User: What are the two sequences?

Expert: The target is a bacterial integrase, possibly a single domain: MLTSKDISDAKKRLNKPEGHHEHDDCIRIAYEWLDAQTITKSIGSRQYALKHMIERWAGRYVSQSDVEVAAELHPCIRGKYPFFNISSRLTEPSTTRLEAIGQAMTHHNRESHQTKDYSRHEDTAR

The starting binder is a nanobody, numbered sequentially along its chain: QVQLVESGGGLVQAEGSLRLSCLVSGDLFSLSNLGWYRQAPGKQREFVARITASGSTEYADSVRGRFTISKDNSKKTLYLQMGSLQPEDTAVYYCRLLSDDDYWGQGTQVTVSS

In silico complex, binder last:
């Protein structure tokens, strides 16, 4: 679990003037989503609606700034939103990643989540 | 080309311990999700444990608290420390490397006698 201190330090390193971070759990959610992805050597050139996919998966509004802070905290992620070194074959994260994150599933975004938007699925490993 | 070579299996008495190793060739080790799976006779292969590129771990409920997954990026080696082994843990254990492609080892037999 990312600590509040780790998150605060990362926000400072990014020096974002519009750091609209409603709750540290939004950053934890984004981190867990990114951690489920296959890491690639090169930064991809495809543009995804990353924040929207993340917030739909987790049932909680997540800002672009939350994703940027999570990417900064992740030891293997490189790039600048929305272009990161993650595979275009997106992996749907297991909802078990959200079990310790109190703000997950507190908004209605989950109703828009579609498993068909992902090429891979952690829960099935198939 | 990626090759996965498992070792450390064998015969052990109940309540015993074993450490499995999986040596991975190539340059994908540190970037990939890595895992251990097992297959007992007459059953489907089942998830045991995984470790992500960042080091985050997850365990099957049946092994949580008894098994520990770990890795050493410098040695390109994935480990499974198995403690408090029971006869129900008897299976062929497979390591897996998941990148854009899916790679499996040949399997190593673990047999737990009562």
């Amino acid at each position: 679990m990312l600590t509040s201190k780790d998150i605060s330090d990362a926000k400072k390193r990014l020096n974002k003037p519009e750091g609209h971070h409603e709750h540290d759990d939004c950053i934890r959610i984004a981190y867990e989503w990114l951690d489920a992805q296959t890491i690639t050597k090169s930064i991809g050139s495809r543009q995804y609606a990353l924040k929207h996919m993340i917030e739909r998966w987790a049932g909680r509004y997540v800002s672009q700034s939350d994703v940027e802070v999570a990417a900064e905290l992740h030891p293997c992620i490189r790039g600048k939103y929305p272009f990161f070194n993650i595979s275009s074959r997106l992996t749907e994260p297991s909802t078990t990643r959200l079990e310790a994150i109190g703000q997950a599933m507190t908004h209605h975004n989950r109703e828009s989540h579609q498993t068909k938007d992902y090429s891979r699925h952690e829960d099935t490993a198939r | 080309q990626v090759q996965l070579v498992e070792s450390g299996g064998g015969l052990v008495q109940a309540e015993g311990s074993l450490r499995l190793s999986c040596l991975v060739s190539g340059d994908l080790f540190s970037l990939s999700n890595l895992g251990w799976y097992r297959q007992a006779p007459g059953k489907q292969r089942e998830f045991v444990a995984r470790i992500t590129a960042s080091g985050s771990t997850e365990y099957a409920d049946s092994v949580r608290g008894r098994f520990t997954i770990s890795k050493d990026n410098s040695k390109k080696t994935l480990y499974l420390q198995m403690g408090s082994l029971q006869p129900e843990d008897t299976a062929v254990y497979y390591c897996r490397l998941l990148s854009d492609d899916d790679y499996w080892g040949q399997g190593t037999q673990v047999t737990v006698s009562s």

User: Where does it sit?

Expert: The site includes the target's Tyr31 to Lys41 stretch, Pro75, Cys76, Ser87, Arg89, Arg97 and the tail around Arg120 to Arg126. All structures and binding effects here are predicted, not measured.

User: What does Ser54 to Pro do? This CDR2 serine hydrogen-bonds to target Asp35 and rests against Pro75.

Expert: Predicted binding is much weaker, and no reliable pose emerges. Proline lacks the hydroxyl and restricts the backbone, either of which could matter. The start remains the working design.

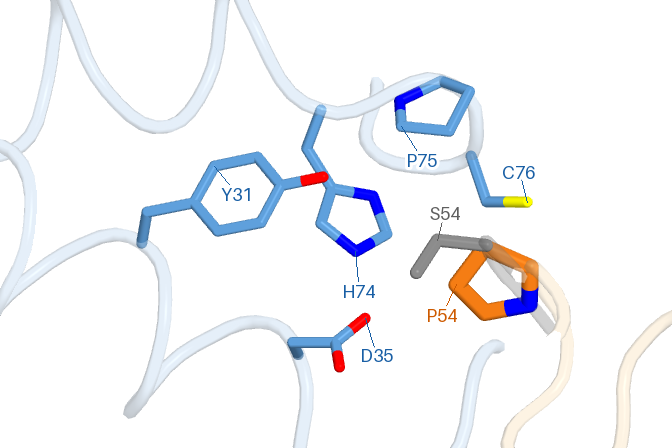
Ser54 to Pro near target Asp35 and Pro75, with the old side chain gray, the new orange and target residues blue. Each close-up shows one of several predicted models, with close polar atoms joined by dashes; the text follows the consensus of the predictions, so the two can differ.

User: And Ser56 to Arg, in CDR2, where serine only grazes target Asp35?

Expert: This is a better predicted binder and becomes the working design. Arginine lies against target Arg97 despite their shared charge, and binder Asp27 and Leu28 gain packing with target Lys41. The added contact probably outweighs the repulsion.

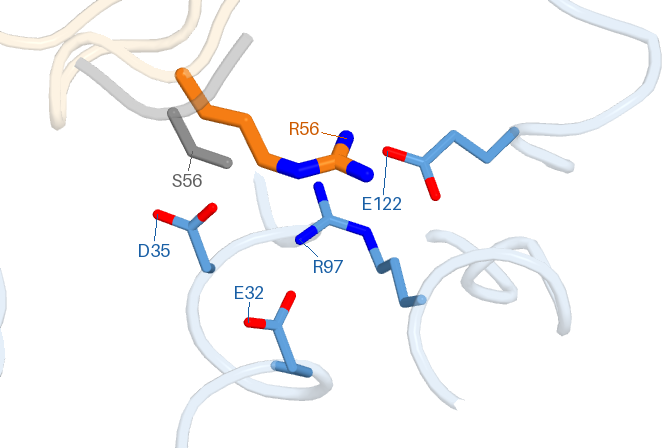
Ser56 to Arg near target Asp35 and Arg97.

User: In CDR1, Leu31 nestles against target Ile39 and Lys41. What about Leu31 to Ala?

Expert: The predicted effect is strongly negative. Alanine keeps Ile39 but loses Lys41, probably being too short to reach it.

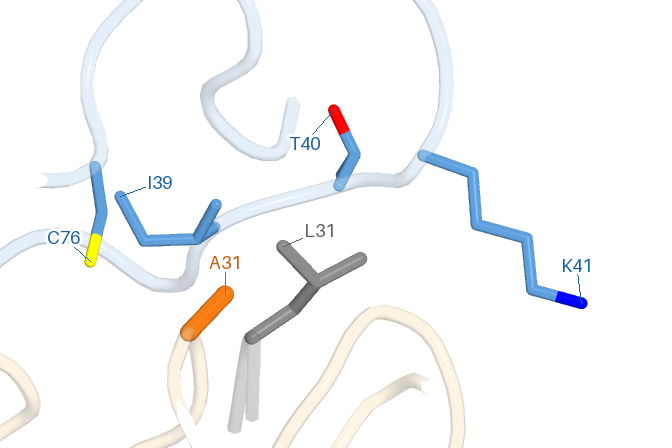
Leu31 to Ala near target Ile39 and Lys41.

User: And Leu31 to Ile, against those same residues?

Expert: Predicted binding is essentially unchanged, so leucine stays. Isoleucine touches target Ile39, Thr40 and Lys41, suggesting that hydrophobic bulk matters more than exact shape.

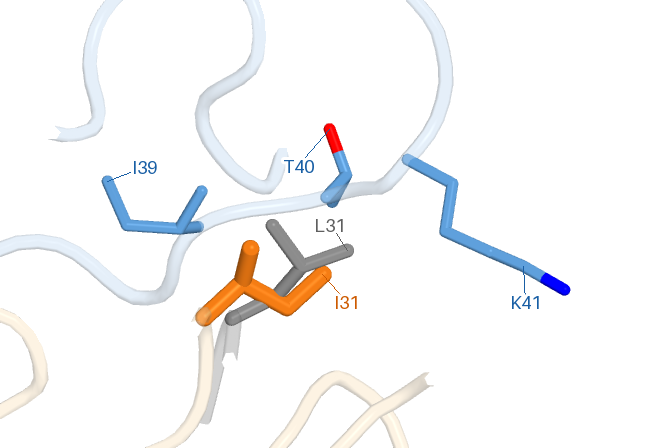
Leu31 to Ile near target Ile39, Thr40 and Lys41.

User: What about Ser30 to Asp with Arg56 to Ser? Ser30, in CDR1, brushes target Cys76, while Arg56 leans on target Arg97.

Expert: The design is predicted to bind more weakly. Asp30 finds no lasting partner and Ser56 only grazes target Asp35. Undoing the earlier gain at 56 probably contributes.

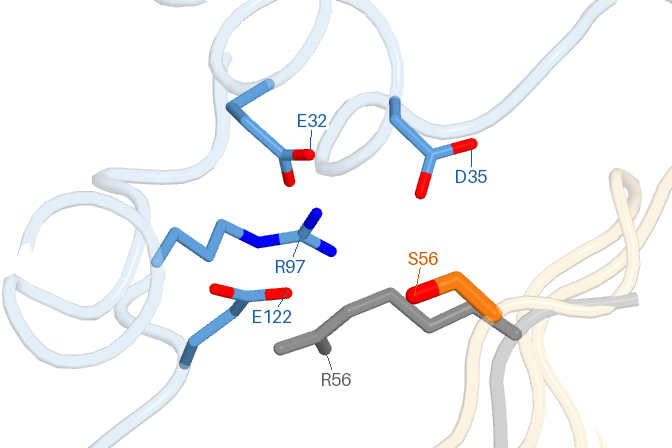
Arg56 to Ser near target Asp35 and Arg97.

User: How about Ala53 to Gly with Ser99 to Tyr? Ala53, in CDR2, sits against target Cys76, and Ser99, in CDR3, makes a backbone hydrogen bond to target Arg120.

Expert: It is a poorer predicted binder. Glycine makes only faint contact, while tyrosine gives up the Arg120 bond and lies along target Ile39 to Lys41. Binder Asp27 loses its salt bridge to Lys41, perhaps displaced by the ring, though either substitution could be responsible.

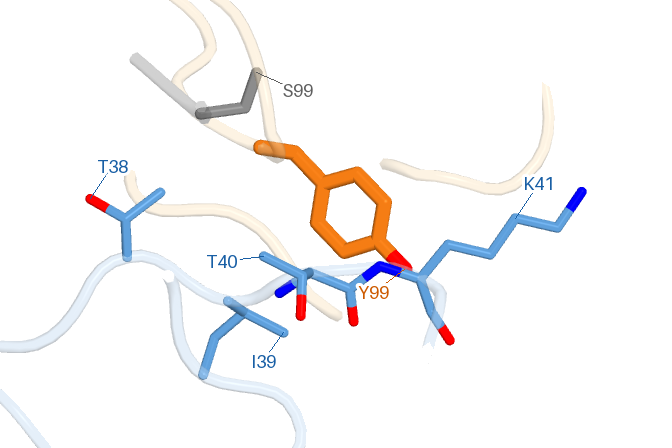
Ser99 to Tyr near target Ile39, Thr40 and Lys41.

User: And Asn33 to Ser with Ser99 to Asp? Asn33, in CDR1, lightly touches target Ala36 and Gln37, and Ser99 has that backbone bond.

Expert: Predicted binding is far weaker. With no dependable pose, the contacts cannot say which substitution is to blame.

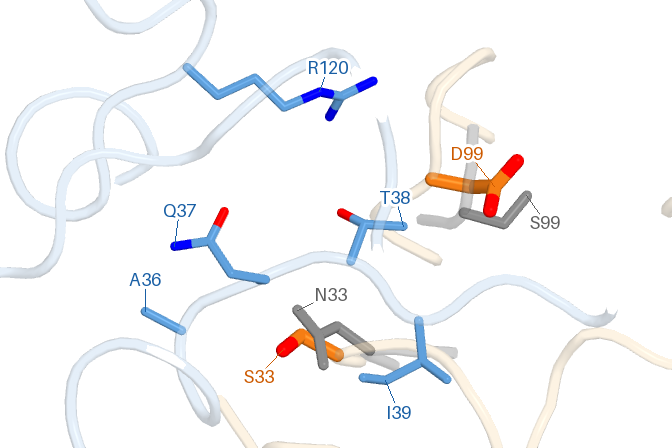
Asn33 to Ser and Ser99 to Asp near target Ala36, Gln37 and Arg120.

User: What of Leu28 to Ile with Arg56 to Asn? Leu28, in CDR1, contacts target Lys41, and Arg56 contacts target Arg97.

Expert: The predicted effect is negative. Ile28 keeps its contact, but Asn56 scarcely reaches target Asp35 or Arg97, again suggesting that a short side chain at 56 is costly.

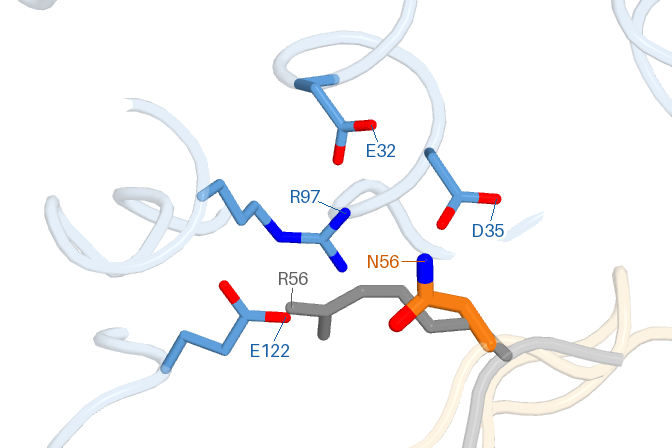
Arg56 to Asn near target Asp35 and Arg97.

User: In CDR1, Asp27 forms a salt bridge with target Lys41, and Leu31 packs against Lys41 and Ile39. What about Asp27 to Asn with Leu31 to Gly?

Expert: This is a much poorer predicted binder, without a trustworthy pose. Both charge and bulk disappear, and the alanine result suggests that shrinking 31 could suffice.

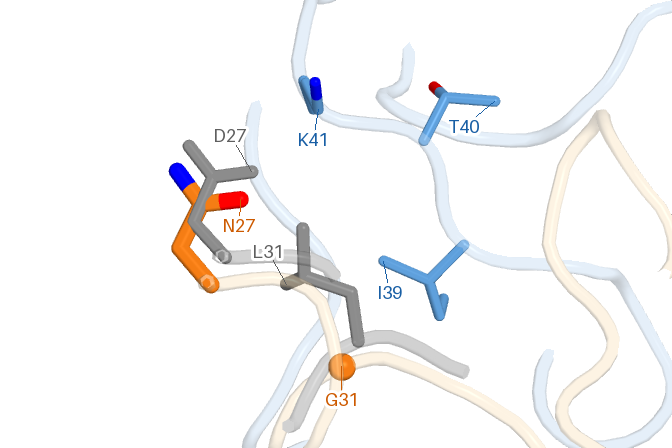
Asp27 to Asn and Leu31 to Gly near target Ile39 and Lys41.

User: And Leu98 to Tyr? This CDR3 leucine skims target Thr38 and Arg120.

Expert: Predicted binding is weaker. Tyrosine only skims Thr38, and binder Asp27 loses packing with target Lys41. The ring may fit poorly, though the contacts explain little.

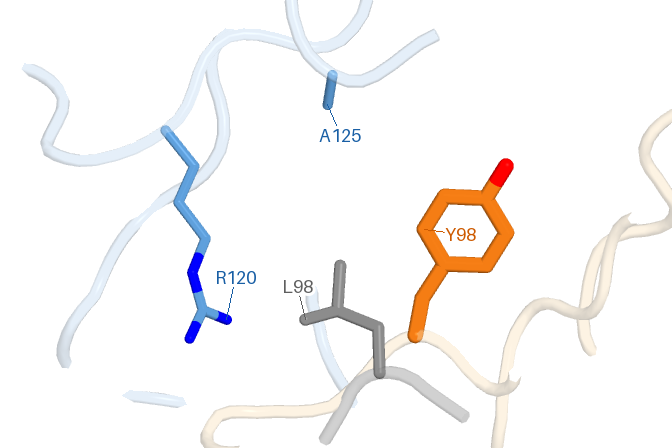
Leu98 to Tyr near target Arg120 and Ala125.

User: What about Glu58 to Lys with Arg96 to Ser? Glu58, in CDR2, sits near the like-charged target Glu122. Arg96, in CDR3, has no stable contact in the working design.

Expert: The predicted effect is neutral, so neither is kept. Lys58 hydrogen-bonds to the Glu122 backbone and Ser96 has no steady partner. Relieving the repulsion brings no evident gain in this pairing.

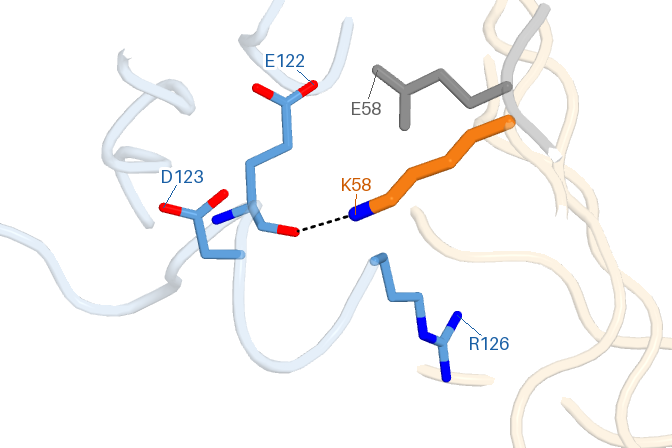
Glu58 to Lys near target Glu122.

User: And Glu58 to Gly with Asp100 to Glu? Glu58 again faces Glu122. Asp100, in CDR3, hydrogen-bonds to target Ser87 and, through backbone bonds, to Arg89 and Arg120.

Expert: This is predicted to bind far more tightly and becomes the working design. Gly58 has no steady contact and Glu100 keeps the same bonds. Binder Asn33 gains bonds to the backbone of target Ala36 and Gln37, and framework Tyr37 meets target Ala125, while Asp27 and Leu28 leave target Lys41. The binder may settle differently, but neither substitution can be credited alone.

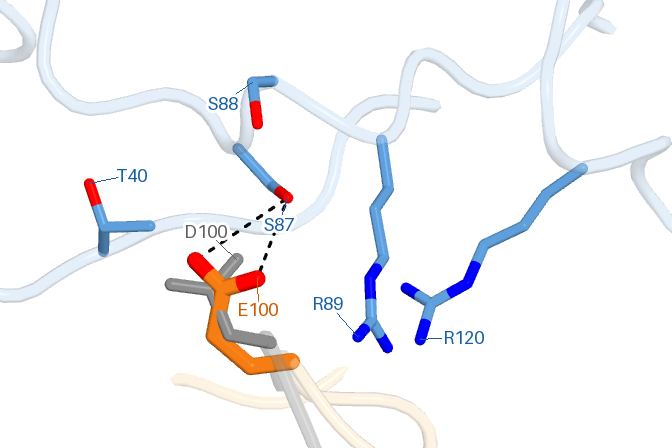
Asp100 to Glu near target Ser87, Arg89 and Arg120.

User: What about Leu98 to Ile with Asp102 to Leu, both in CDR3? Leu98 now rests on target Arg120, which Asp102 hardly touches.

Expert: Predicted binding is stronger, and both join the working design. Ile98 makes only light contact, Leu102 takes over the packing against Arg120, and binder Tyr37 gains a bond to the target's Thr124 backbone. Leucine plausibly suits arginine's hydrocarbon stem, though the pair is inseparable here.

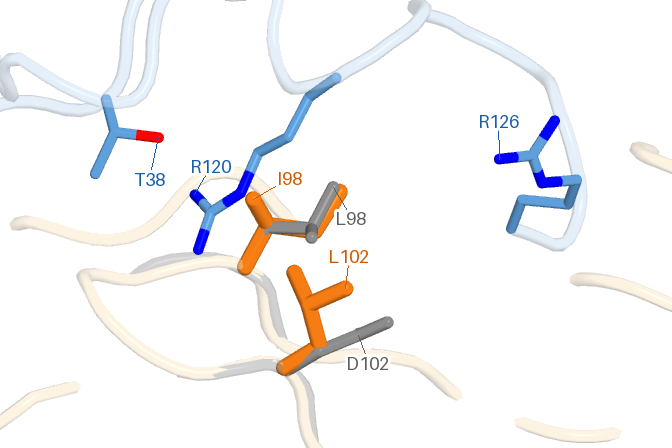
Leu98 to Ile and Asp102 to Leu near target Thr38 and Arg120.

User: And Ser99 to Ala, at the backbone bond to target Arg120?

Expert: Predicted binding stays about level, so serine remains. Alanine keeps the bond, suggesting the hydroxyl is dispensable.

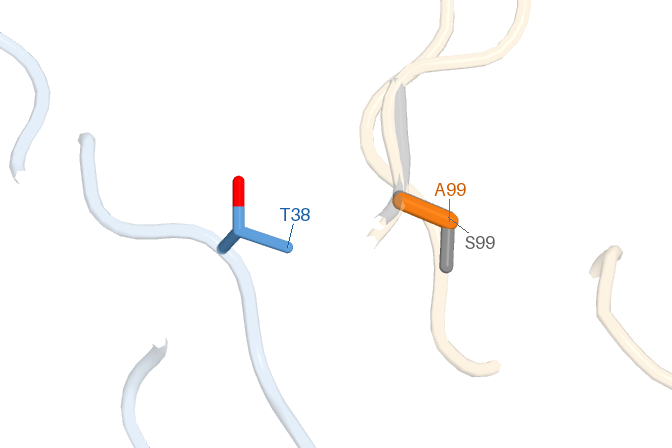
Ser99 to Ala near target Thr38.

User: How does Ala53 to Ile fare? Alanine now just brushes target Ile39 and Cys76.

Expert: The design is predicted to bind more weakly. Isoleucine packs against both, but binder Leu31 loses target Lys41, so the extra bulk may disturb CDR1.

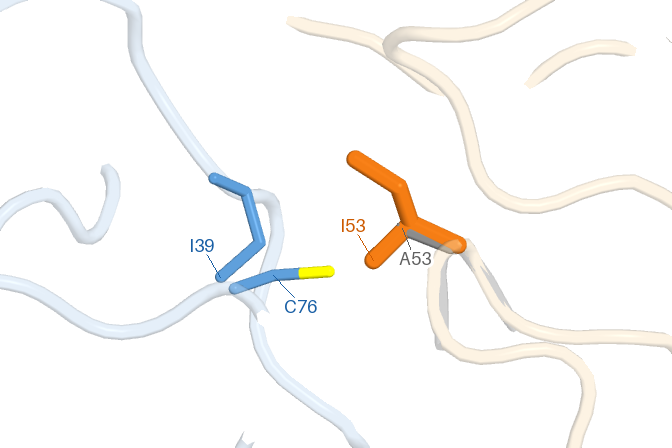
Ala53 to Ile near target Ile39 and Cys76.

User: What about Arg56 to Ile with Arg96 to Gln? Arg56 now lies against target Tyr31 and Asp35, near Arg97, with a salt bridge to Glu32. Arg96 bonds to the backbone of target Thr124 and Arg126.

Expert: Predicted binding hardly moves, and neither is kept. Ile56 retains the packing without the salt bridge, while Gln96 only grazes the target's tail. Bulk may therefore matter more than charge at 56.

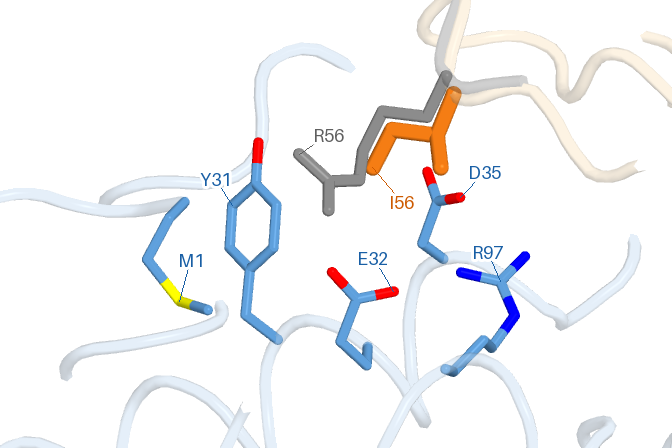
Arg56 to Ile near target Tyr31, Glu32 and Asp35.

User: And Asn33 to His with Ser99 to Val? Asn33 bonds to the backbone of target Ala36 and Gln37, and Ser99 has its backbone bond to target Arg120.

Expert: The predicted effect is strongly negative. Both keep their bonds and histidine adds one to the target's Asp35 backbone, but binder Asp101 loses its salt bridge to target Arg89. Larger side chains may shift CDR3, though the contacts hardly explain so large a drop.

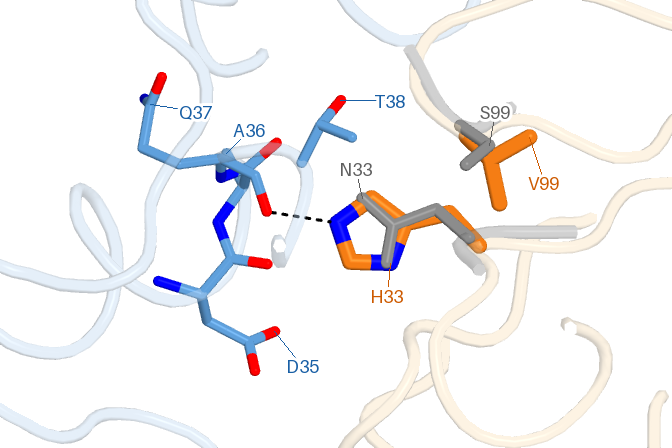
Asn33 to His and Ser99 to Val near target Asp35, Ala36 and Gln37.

User: Which design is best overall?

Expert: The one carrying Arg56, Gly58, Ile98, Glu100 and Leu102. It has a confidently modelled interface and is a far better predicted binder than the start: QVQLVESGGGLVQAEGSLRLSCLVSGDLFSLSNLGWYRQAPGKQREFVARITASGRTGYADSVRGRFTISKDNSKKTLYLQMGSLQPEDTAVYYCRLISEDLYWGQGTQVTVSS

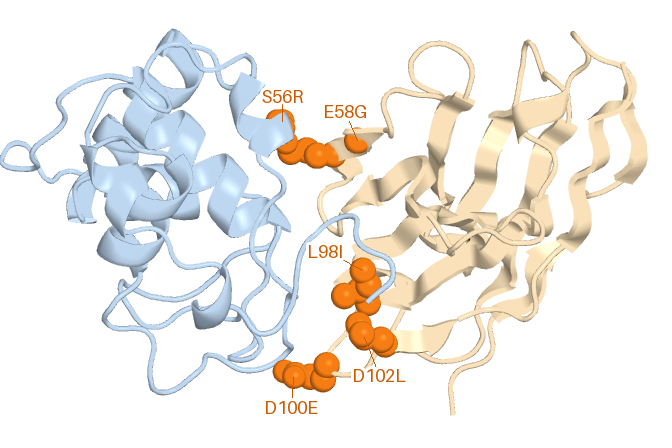
The final complex, with the target pale blue, the binder pale orange and side chains that differ from the start as orange spheres.

User: What does this target want from a binder?

Expert: The predictions favor a sizeable hydrophobic residue at 31 against target Lys41, serine at 54 bonding to target Asp35, and a bulky side chain at 56. In CDR3, they favor a small residue at 99, Glu100 at target Ser87, Asp101 paired with target Arg89, and Leu102 against target Arg120. Asn33 bonds to the target's backbone, while binder Tyr37, Arg50 and Arg96 hold its tail. Gly58, Ile98, Glu100 and Leu102 are supported only as paired substitutions, and Tyr37, Arg50 and Asp101 only by their contacts.

They disfavor proline at 54, shrinking 31, isoleucine at 53 and tyrosine at 98. On paired evidence, they also argue against short residues at 56, replacing Asn33, and larger or charged residues at 99.